Designing a nanobody against a Rhodococcus SRPBCC domain protein

The surface our binder covers on this Rhodococcus SRPBCC domain-containing protein spans helices, strands and the loops between them, with hydrophobic and acidic side chains close together. The binder is a 123-residue nanobody, numbered sequentially along its chain.

Target: MSDVLTQSITIATSPEEVWTLLTTLDAITGWYEEWDEIEHISSVESLKMDFTFRLKNHSKKQEVTCRVVEVDAPRRLSWNEYSDRGSGVRVSFVLAPDGAGSTVLTHSKRTIAAIDNY

Starting nanobody: QVQLQESGGGLVQAGGSLRLSCTASGRTLSILNMGWFRQAPGKEREFVATVFLYGGSTDYADSVKGRFTISRDNAKNTVYLQMNSLKPEDTAVYYCAAETVVIDRLRFSYDYWGQGTQVTVSS

Modelled complex:
């Protein structure tokens, strides 16, 4: 486990509405610019624990399999992104009200060891 | 890229109504909110109304509250501005705007604007 990259943005709406944005599966590639296609793998239709999906970047010929590892609505959402080459990334989103009607969204990435992907 | 196309402007007598439409095309999944601004001759562009895509929250300029209503048809990627009880001071070019966000880059990506539609309210 190495450095954690943590960054924040303030969105002028409630945590519940930001949560709806983050958890609308087919909208992910709109705000998650690294990837341009999403593919469902799980038979369930919601972002819950262990939900699995695939993200693809056609320009870079890259894809990852993602598994949801934390859901605490409307405050915390995390998933692991696994590549074929073993190493992975944990992606986390934390939502906090700012006390003035806005939401501070904190986005984190950290590298995870391949063995932790299982 | 996002493209925005307005329609519904025109000439109307004071007290009348108009409905503006704005249809988004292109990479519409990145849109966080859509709304309306207006600019009268010799004045700065001013906010009119906005609607949040993923919850439906709305906001209005004080000058239009109770008279204007913003709504969205998600299936058509279209927002509407229903303008009632129009006044000559509502005369302006009305612009549709969309704000996108790129969360993994932690920035607002682009403000997209339509070309505008003229609304003229005669006394």
């Amino acid at each position: 486990m190495s450095d954690v990259l943590t960054q924040s943005i303030t969105i002028a709406t409630s945590p519940e509405e930001v949560w709806t944005l983050l958890t609308t599966l087919d909208a992910i590639t709109g705000w998650y610019e690294e990837w341009d296609e999403i593919e469902h793998i799980s038979s369930v239709e919601s972002l819950k624990m262990d939900f699995t999906f695939r993200l693809k970047n056609h320009s870079k010929k890259q894809e990852v399999t993602c598994r949801v590892v934390e859901v605490d609505a409307p405050r915390r959402l995390s998933w692991n992104e696994y590549s074929d080459r073993g190493s992975g990334v944990r992606v986390s989103f934390v939502l906090a009200p700012d006390g003035a009607g806005s939401t501070v969204l904190t986005h984190s990435k950290r590298t995870i060891a391949a063995i932790d992907n299982y | 890229q996002v493209q925005l196309q307005e329609s519904g402007g025109g000439l109307v007598q004071a007290g009348g109504s108009l409905r503006l439409s704005c249809t988004a095309s292109g990479r519409t999944l990145s849109i966080l909110n859509m709304g309306w601004f207006r600019q009268a001759p010799g004045k700065e562009r001013e906010f009119v109304a906005t609607v949040f895509l993923y919850g439906g929250s709305t906001d209005y300029a004080d000058s239009v509250k109770g008279r204007f209503t913003i709504s969205r048809d998600n299936a058509k990627n279209t927002v509407y501005l229903q303008m009632n009880s129009l006044k000559p001071e509502d005369t302006a070019v009305y612009y549709c705007a969309a704000e996108t966000v790129v969360i993994d880059r932690l920035r607002f990506s682009y403000d997209y604007w339509g070309q505008g539609t003229q609304v003229t309210v005669s006394s």

All structures and binding changes here are computed predictions, and none is measured. Every mutation is in the binder, and each variant is built on and compared with the current lead, initially the starting nanobody.

1. Does Y54D improve predicted binding? Result: No, it declines sharply. In CDR2, the binder's Tyr54 lies against the target's Thr20, Leu21, Thr24 and Ala27, a largely helical patch. With aspartate, the complex cannot be modelled reliably. A short, charged side chain is probably a poor cover for these uncharged residues.

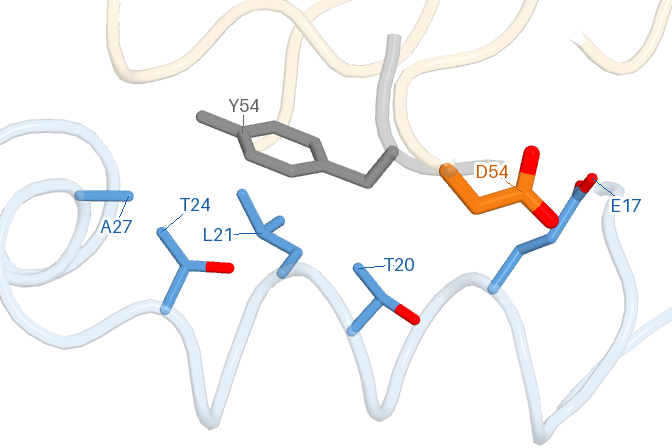
Y54D near the target's Thr20, Leu21, Thr24 and Ala27, with the old side chain gray, the new one orange and target residues blue. Only one of the repeated predictions is pictured each time, with dashes for its possible hydrogen bonds; a bond that most other predictions lack is treated as absent in the text.

2. Which way does I103F shift affinity? Result: Predicted affinity drops steeply. Ile103 in CDR3 nestles against the target's Trp31, Phe93 and Leu105, and forms a backbone-to-backbone hydrogen bond with Trp31. The variant has no dependable placement. Phenylalanine is also hydrophobic, so its larger, rigid shape is the likely problem.

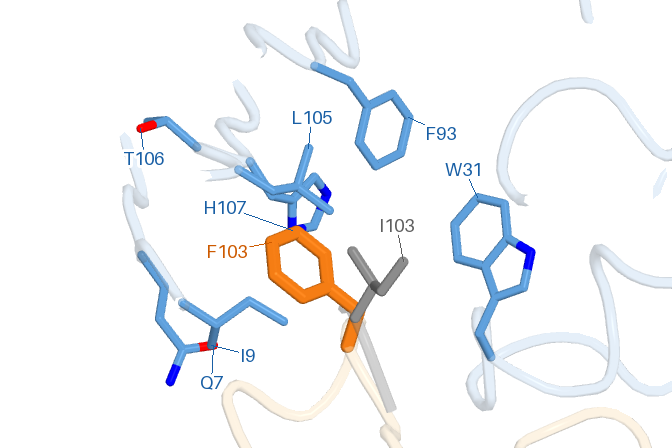
I103F with the target's Trp31, Phe93 and Leu105.

3. If we swap in L29N, does the binder hold on any differently? Result: Yes, it is predicted to hold much better. Leu29 in CDR1 only grazes the target, whereas asparagine hydrogen-bonds to the target's Thr29 and the backbone of Asp26. A polar group seems to satisfy partners that leucine cannot. This variant becomes the current lead.

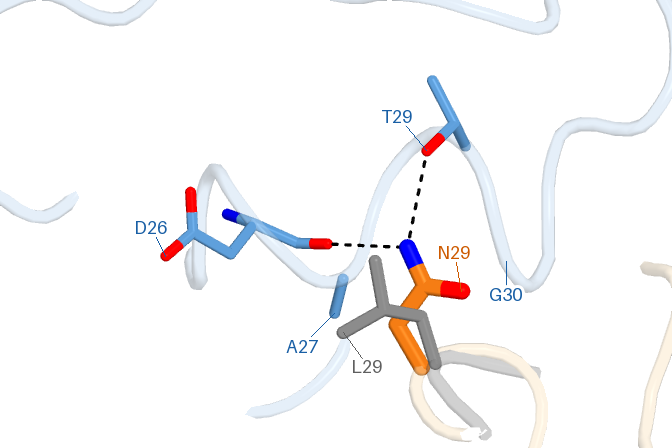
L29N beside the target's Asp26, Ala27, Thr29 and Gly30.

4. Suppose we keep only variants that improve binding: does V101L qualify? Result: It does; predicted binding goes up. Val101 in CDR3 hardly reaches the target, while the longer leucine rests on its Ile11 and Leu21, plausibly filling a hydrophobic gap. The binder's Phe108 also gains contact with target Ala12, and its Gly55 a backbone hydrogen bond to target Glu17. V101L joins L29N in the lead.

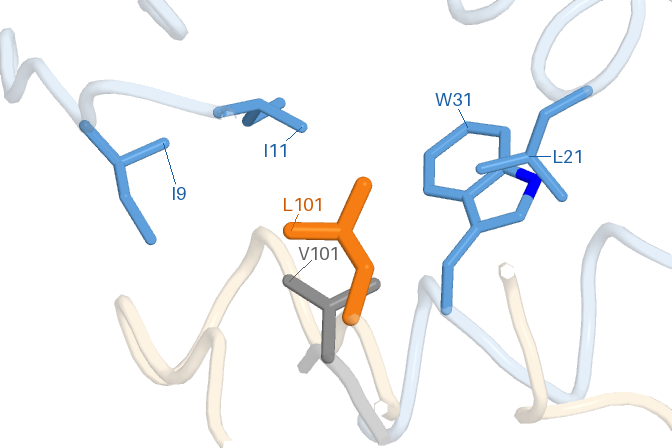
V101L among the target's Ile9, Ile11, Leu21 and Trp31.

5. Does L101Y do anything to binding? Result: Yes, it greatly weakens it in the prediction. Tyrosine gives up the target's Ile11 and Leu21 and lies on Ile9 instead, while the binder's Phe108 loses Ile11 and Ala12. The ring may be too bulky for the space leucine fills, disturbing its neighbors.

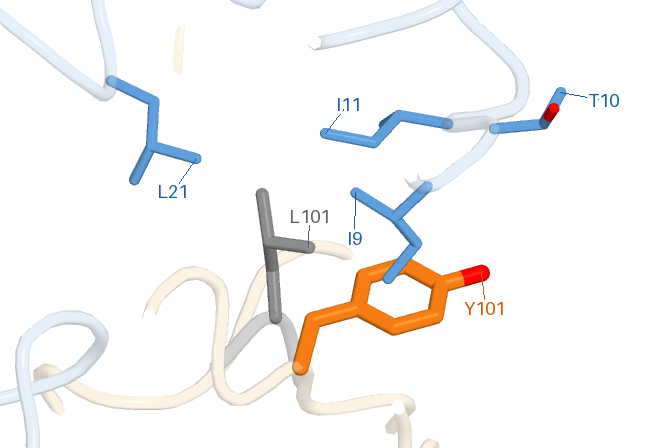
L101Y with the target's Ile9, Ile11 and Leu21.

6. How do F52I, S57N, R105Y and L106I together alter the interaction? Result: The modelled interaction is greatly diminished. In the lead's CDR2, Phe52 covers target Thr13 and Glu17, and Ser57 hydrogen-bonds to Glu17. In CDR3, Arg105 forms a salt bridge with target Glu33, and Leu106 touches target Gln7. No trustworthy complex emerges, and we cannot assign the loss to any one mutation.

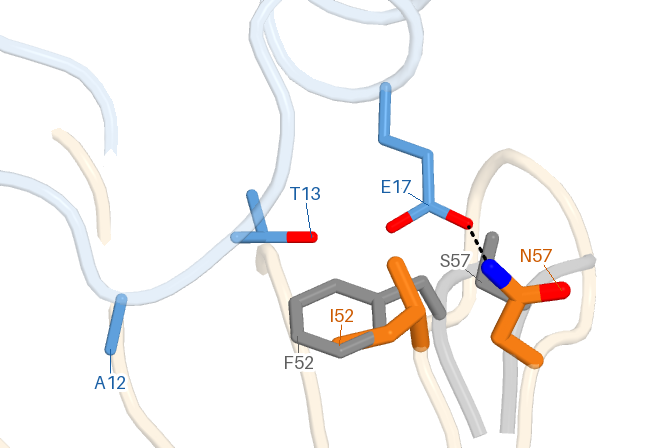
F52I and S57N near the target's Ala12, Thr13 and Glu17.

7. Does F108Y bind better than the current lead? Result: No, predicted binding is on a par. Phe108 in CDR3 contacts the target's Ile9, Ile11 and Ala12. Tyrosine keeps both isoleucines and hydrogen-bonds to the Ala12 backbone, while the binder's Leu32 and Gly55 lose contacts. The shared ring appears to matter more than the added hydroxyl. Phe108 stays.

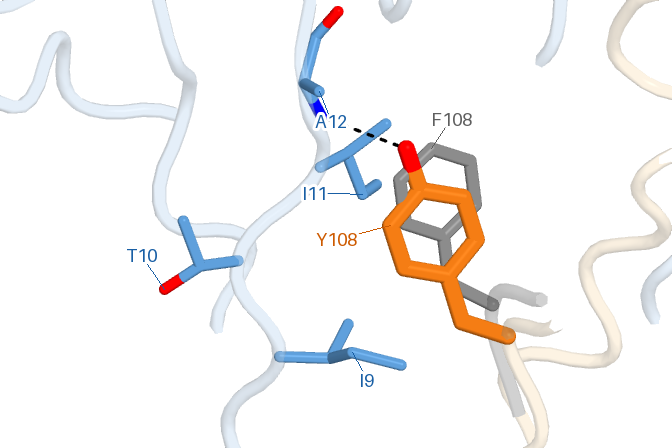
F108Y alongside the target's Ile9, Ile11 and Ala12.

8. In which direction does D104Q move affinity? Result: Downward, by a large predicted margin. Asp104 in CDR3 sits against the target's Tyr32 and Glu33 and hydrogen-bonds to the backbone of Glu33 and Glu34, despite Glu34's like charge. Glutamine removes that repulsion but loses the Glu34 bond and the snug contact with Glu33. Aspartate's fit to this loop apparently outweighs its electrostatic cost.

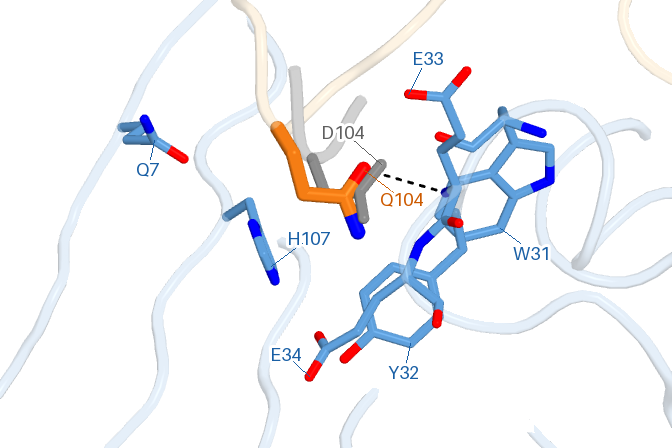
D104Q at the target's Tyr32, Glu33 and Glu34.

9. With R105S, does the binder's grip change? Result: Yes, it is expected to loosen greatly. The binder's Arg105 lies along the target's Glu33 and forms a salt bridge with it. Serine, short and neutral, scarcely reaches that residue. This acidic loop seems to favor a long, positive partner.

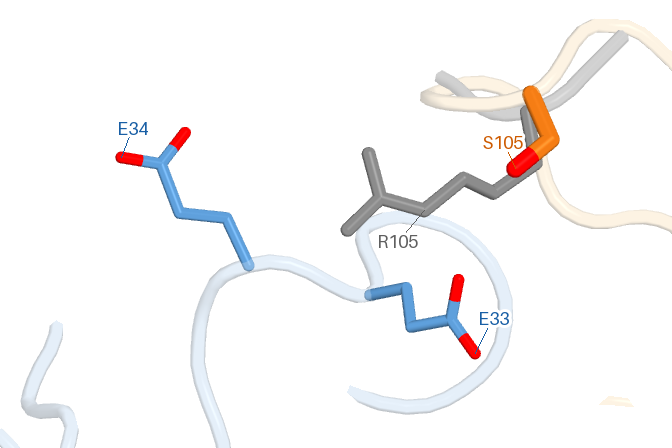
R105S opposite the target's Glu33 and Glu34.

10. If only gains in binding count, does Y54S make the cut? Result: It doesn't; predicted binding falls far. Serine retains target Thr20 but loses Leu21, Thr24 and Ala27. Since a neutral replacement fares badly, as aspartate did, charge alone cannot explain both results. The patch probably needs the broad cover of the tyrosine ring.

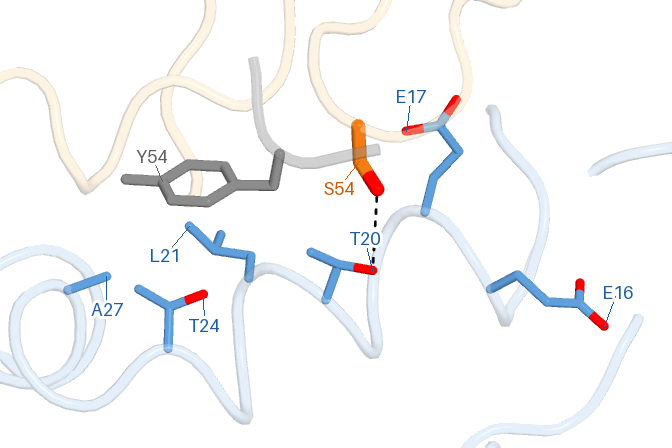
Y54S facing the target's Thr20, Leu21, Thr24 and Ala27.

11. Does F108H have any effect on binding? Result: Yes, it is predicted to weaken it. Histidine keeps the target's Ile9 and gains a hydrogen bond to the Thr10 backbone, but lets go of Ile11 and Ala12. Tyrosine kept Ile11 and matched the lead, which suggests that hydrophobic cover there is worth more than a new polar contact.

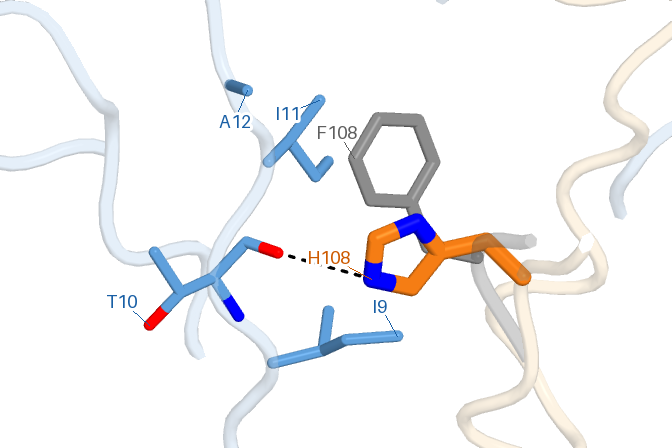
F108H next to the target's Ile9, Thr10, Ile11 and Ala12.

12. What does N29K do to the interaction? Result: It leaves the modelled interaction about the same. Lysine keeps the hydrogen bond to the target's Asp26 backbone and loses the one to Thr29. The Asp26 bond, which both polar residues make and leucine lacks, may therefore be the more useful one. Asn29 stays.

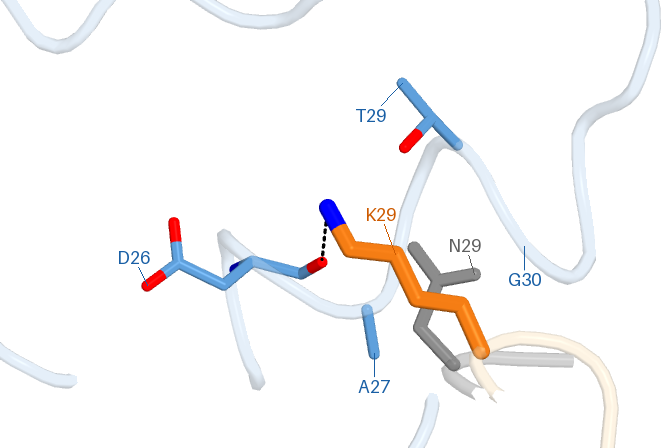
N29K with the target's Asp26 and Thr29.

13. Do L32A, V102S, L106G and Y110W together improve on the current lead? Result: Yes, predicted binding improves. In CDR3, Ser102 hydrogen-bonds to the target's Glu33, which valine merely rested against. Ala32 in CDR1 and Gly106 in CDR3 largely withdraw from target Leu21 and Gln7, respectively, and position 110 has no lasting target contact before or after. The binder's Leu101 now also reaches target Ile9 and Trp31. The new bond or this repacking could help, but no mutation is tested alone. All four enter the lead.

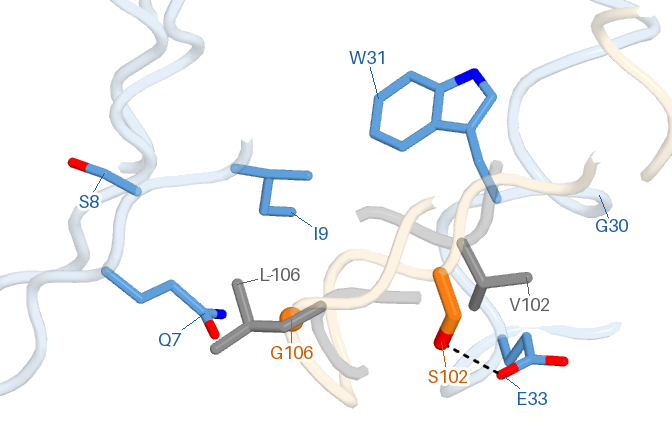
V102S and L106G with the target's Gln7, Ile9 and Glu33.

14. Where do R27N, Y54H, G55N and R105Y together take affinity? Result: Far downward, by the prediction. In the lead, Arg27 in CDR1 hydrogen-bonds to the backbone of target Thr29 and Gly30, and both it and Arg105 form salt bridges with target Glu33. Tyr54 covers its helical patch, while Gly55 only brushes target Glu17. The variant cannot be placed with confidence. The loss fits the earlier sensitivity at positions 54 and 105, though the individual effects remain unknown.

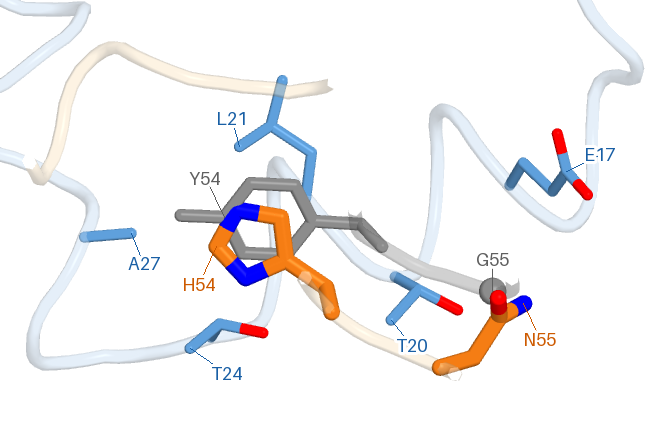
Y54H and G55N near the target's Glu17, Thr20, Leu21, Thr24 and Ala27.

15. Does the binder hold on differently with S30D? Result: Yes, its predicted hold weakens. Serine and aspartate at this CDR1 position both sit against the target's Gly30. However, the binder's Arg27 loses its backbone partners on the target and its salt bridge with Glu33. The new negative charge may draw that arginine away, or be unwelcome near an acidic surface.

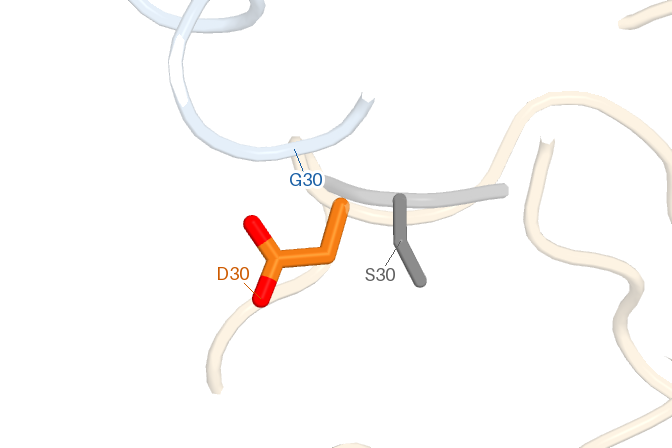
S30D against the target's Gly30.

16. Does L101K earn a place by improving binding? Result: It doesn't; predicted binding goes down. Lysine keeps the target's Ile11 but loses Ile9 and Trp31, and the binder's Arg27 loses its links to target Gly30 and Glu33. A charged tip probably suits this hydrophobic site poorly, leaving leucine the best of the residues tried here.

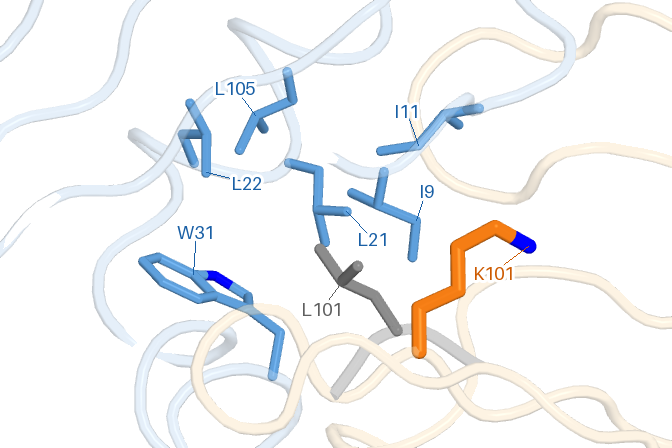
L101K among the target's Ile9, Ile11, Leu21 and Trp31.

The best design overall is variant 13, carrying L29N, L32A, V101L, V102S, L106G and Y110W. It is predicted to bind far better than the starting nanobody, with a confidently modelled interface.

Final nanobody: QVQLQESGGGLVQAGGSLRLSCTASGRTNSIANMGWFRQAPGKEREFVATVFLYGGSTDYADSVKGRFTISRDNAKNTVYLQMNSLKPEDTAVYYCAAETLSIDRGRFSWDYWGQGTQVTVSS

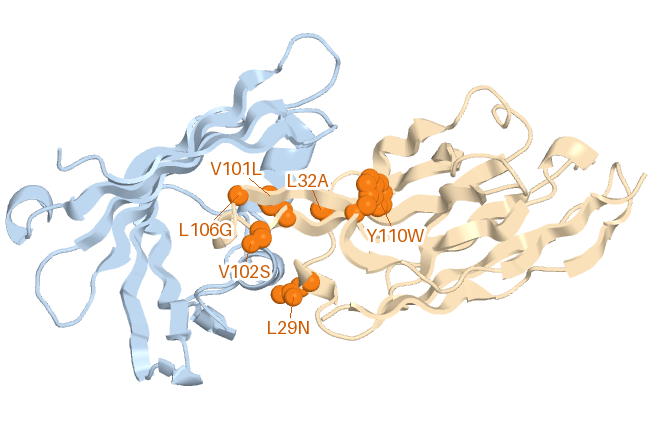
The whole final complex, with the target pale blue, the binder pale orange and side chains that differ from the start as orange spheres.

What does this target want from a binder? The predictions favor hydrophobic side chains matched to their spaces: Leu101 against target Ile9, Ile11 and Trp31; Ile103 against target Trp31 and Phe93; and phenylalanine or tyrosine at binder position 108 over target Ile11. They also favor the broad ring of Tyr54 across the target's Thr20, Leu21, Thr24 and Ala27.

Among polar contacts, they favor a hydrogen-bond donor at binder position 29 for the target's Asp26 backbone, Asp104 along the backbone of target Glu33 and Glu34, and Arg105 paired with Glu33. The binder's Arg27 and Ser102 also engage Glu33, and its Phe52 and Ser57 meet target Glu17, though none of these is mutated alone.

In the binder, the predictions argue against aromatic bulk at 101 or 103, lysine at 101, small polar residues at 54, histidine at 108 and aspartate at 30, and against trading away Asp104 or Arg105 for the neutral residues tried.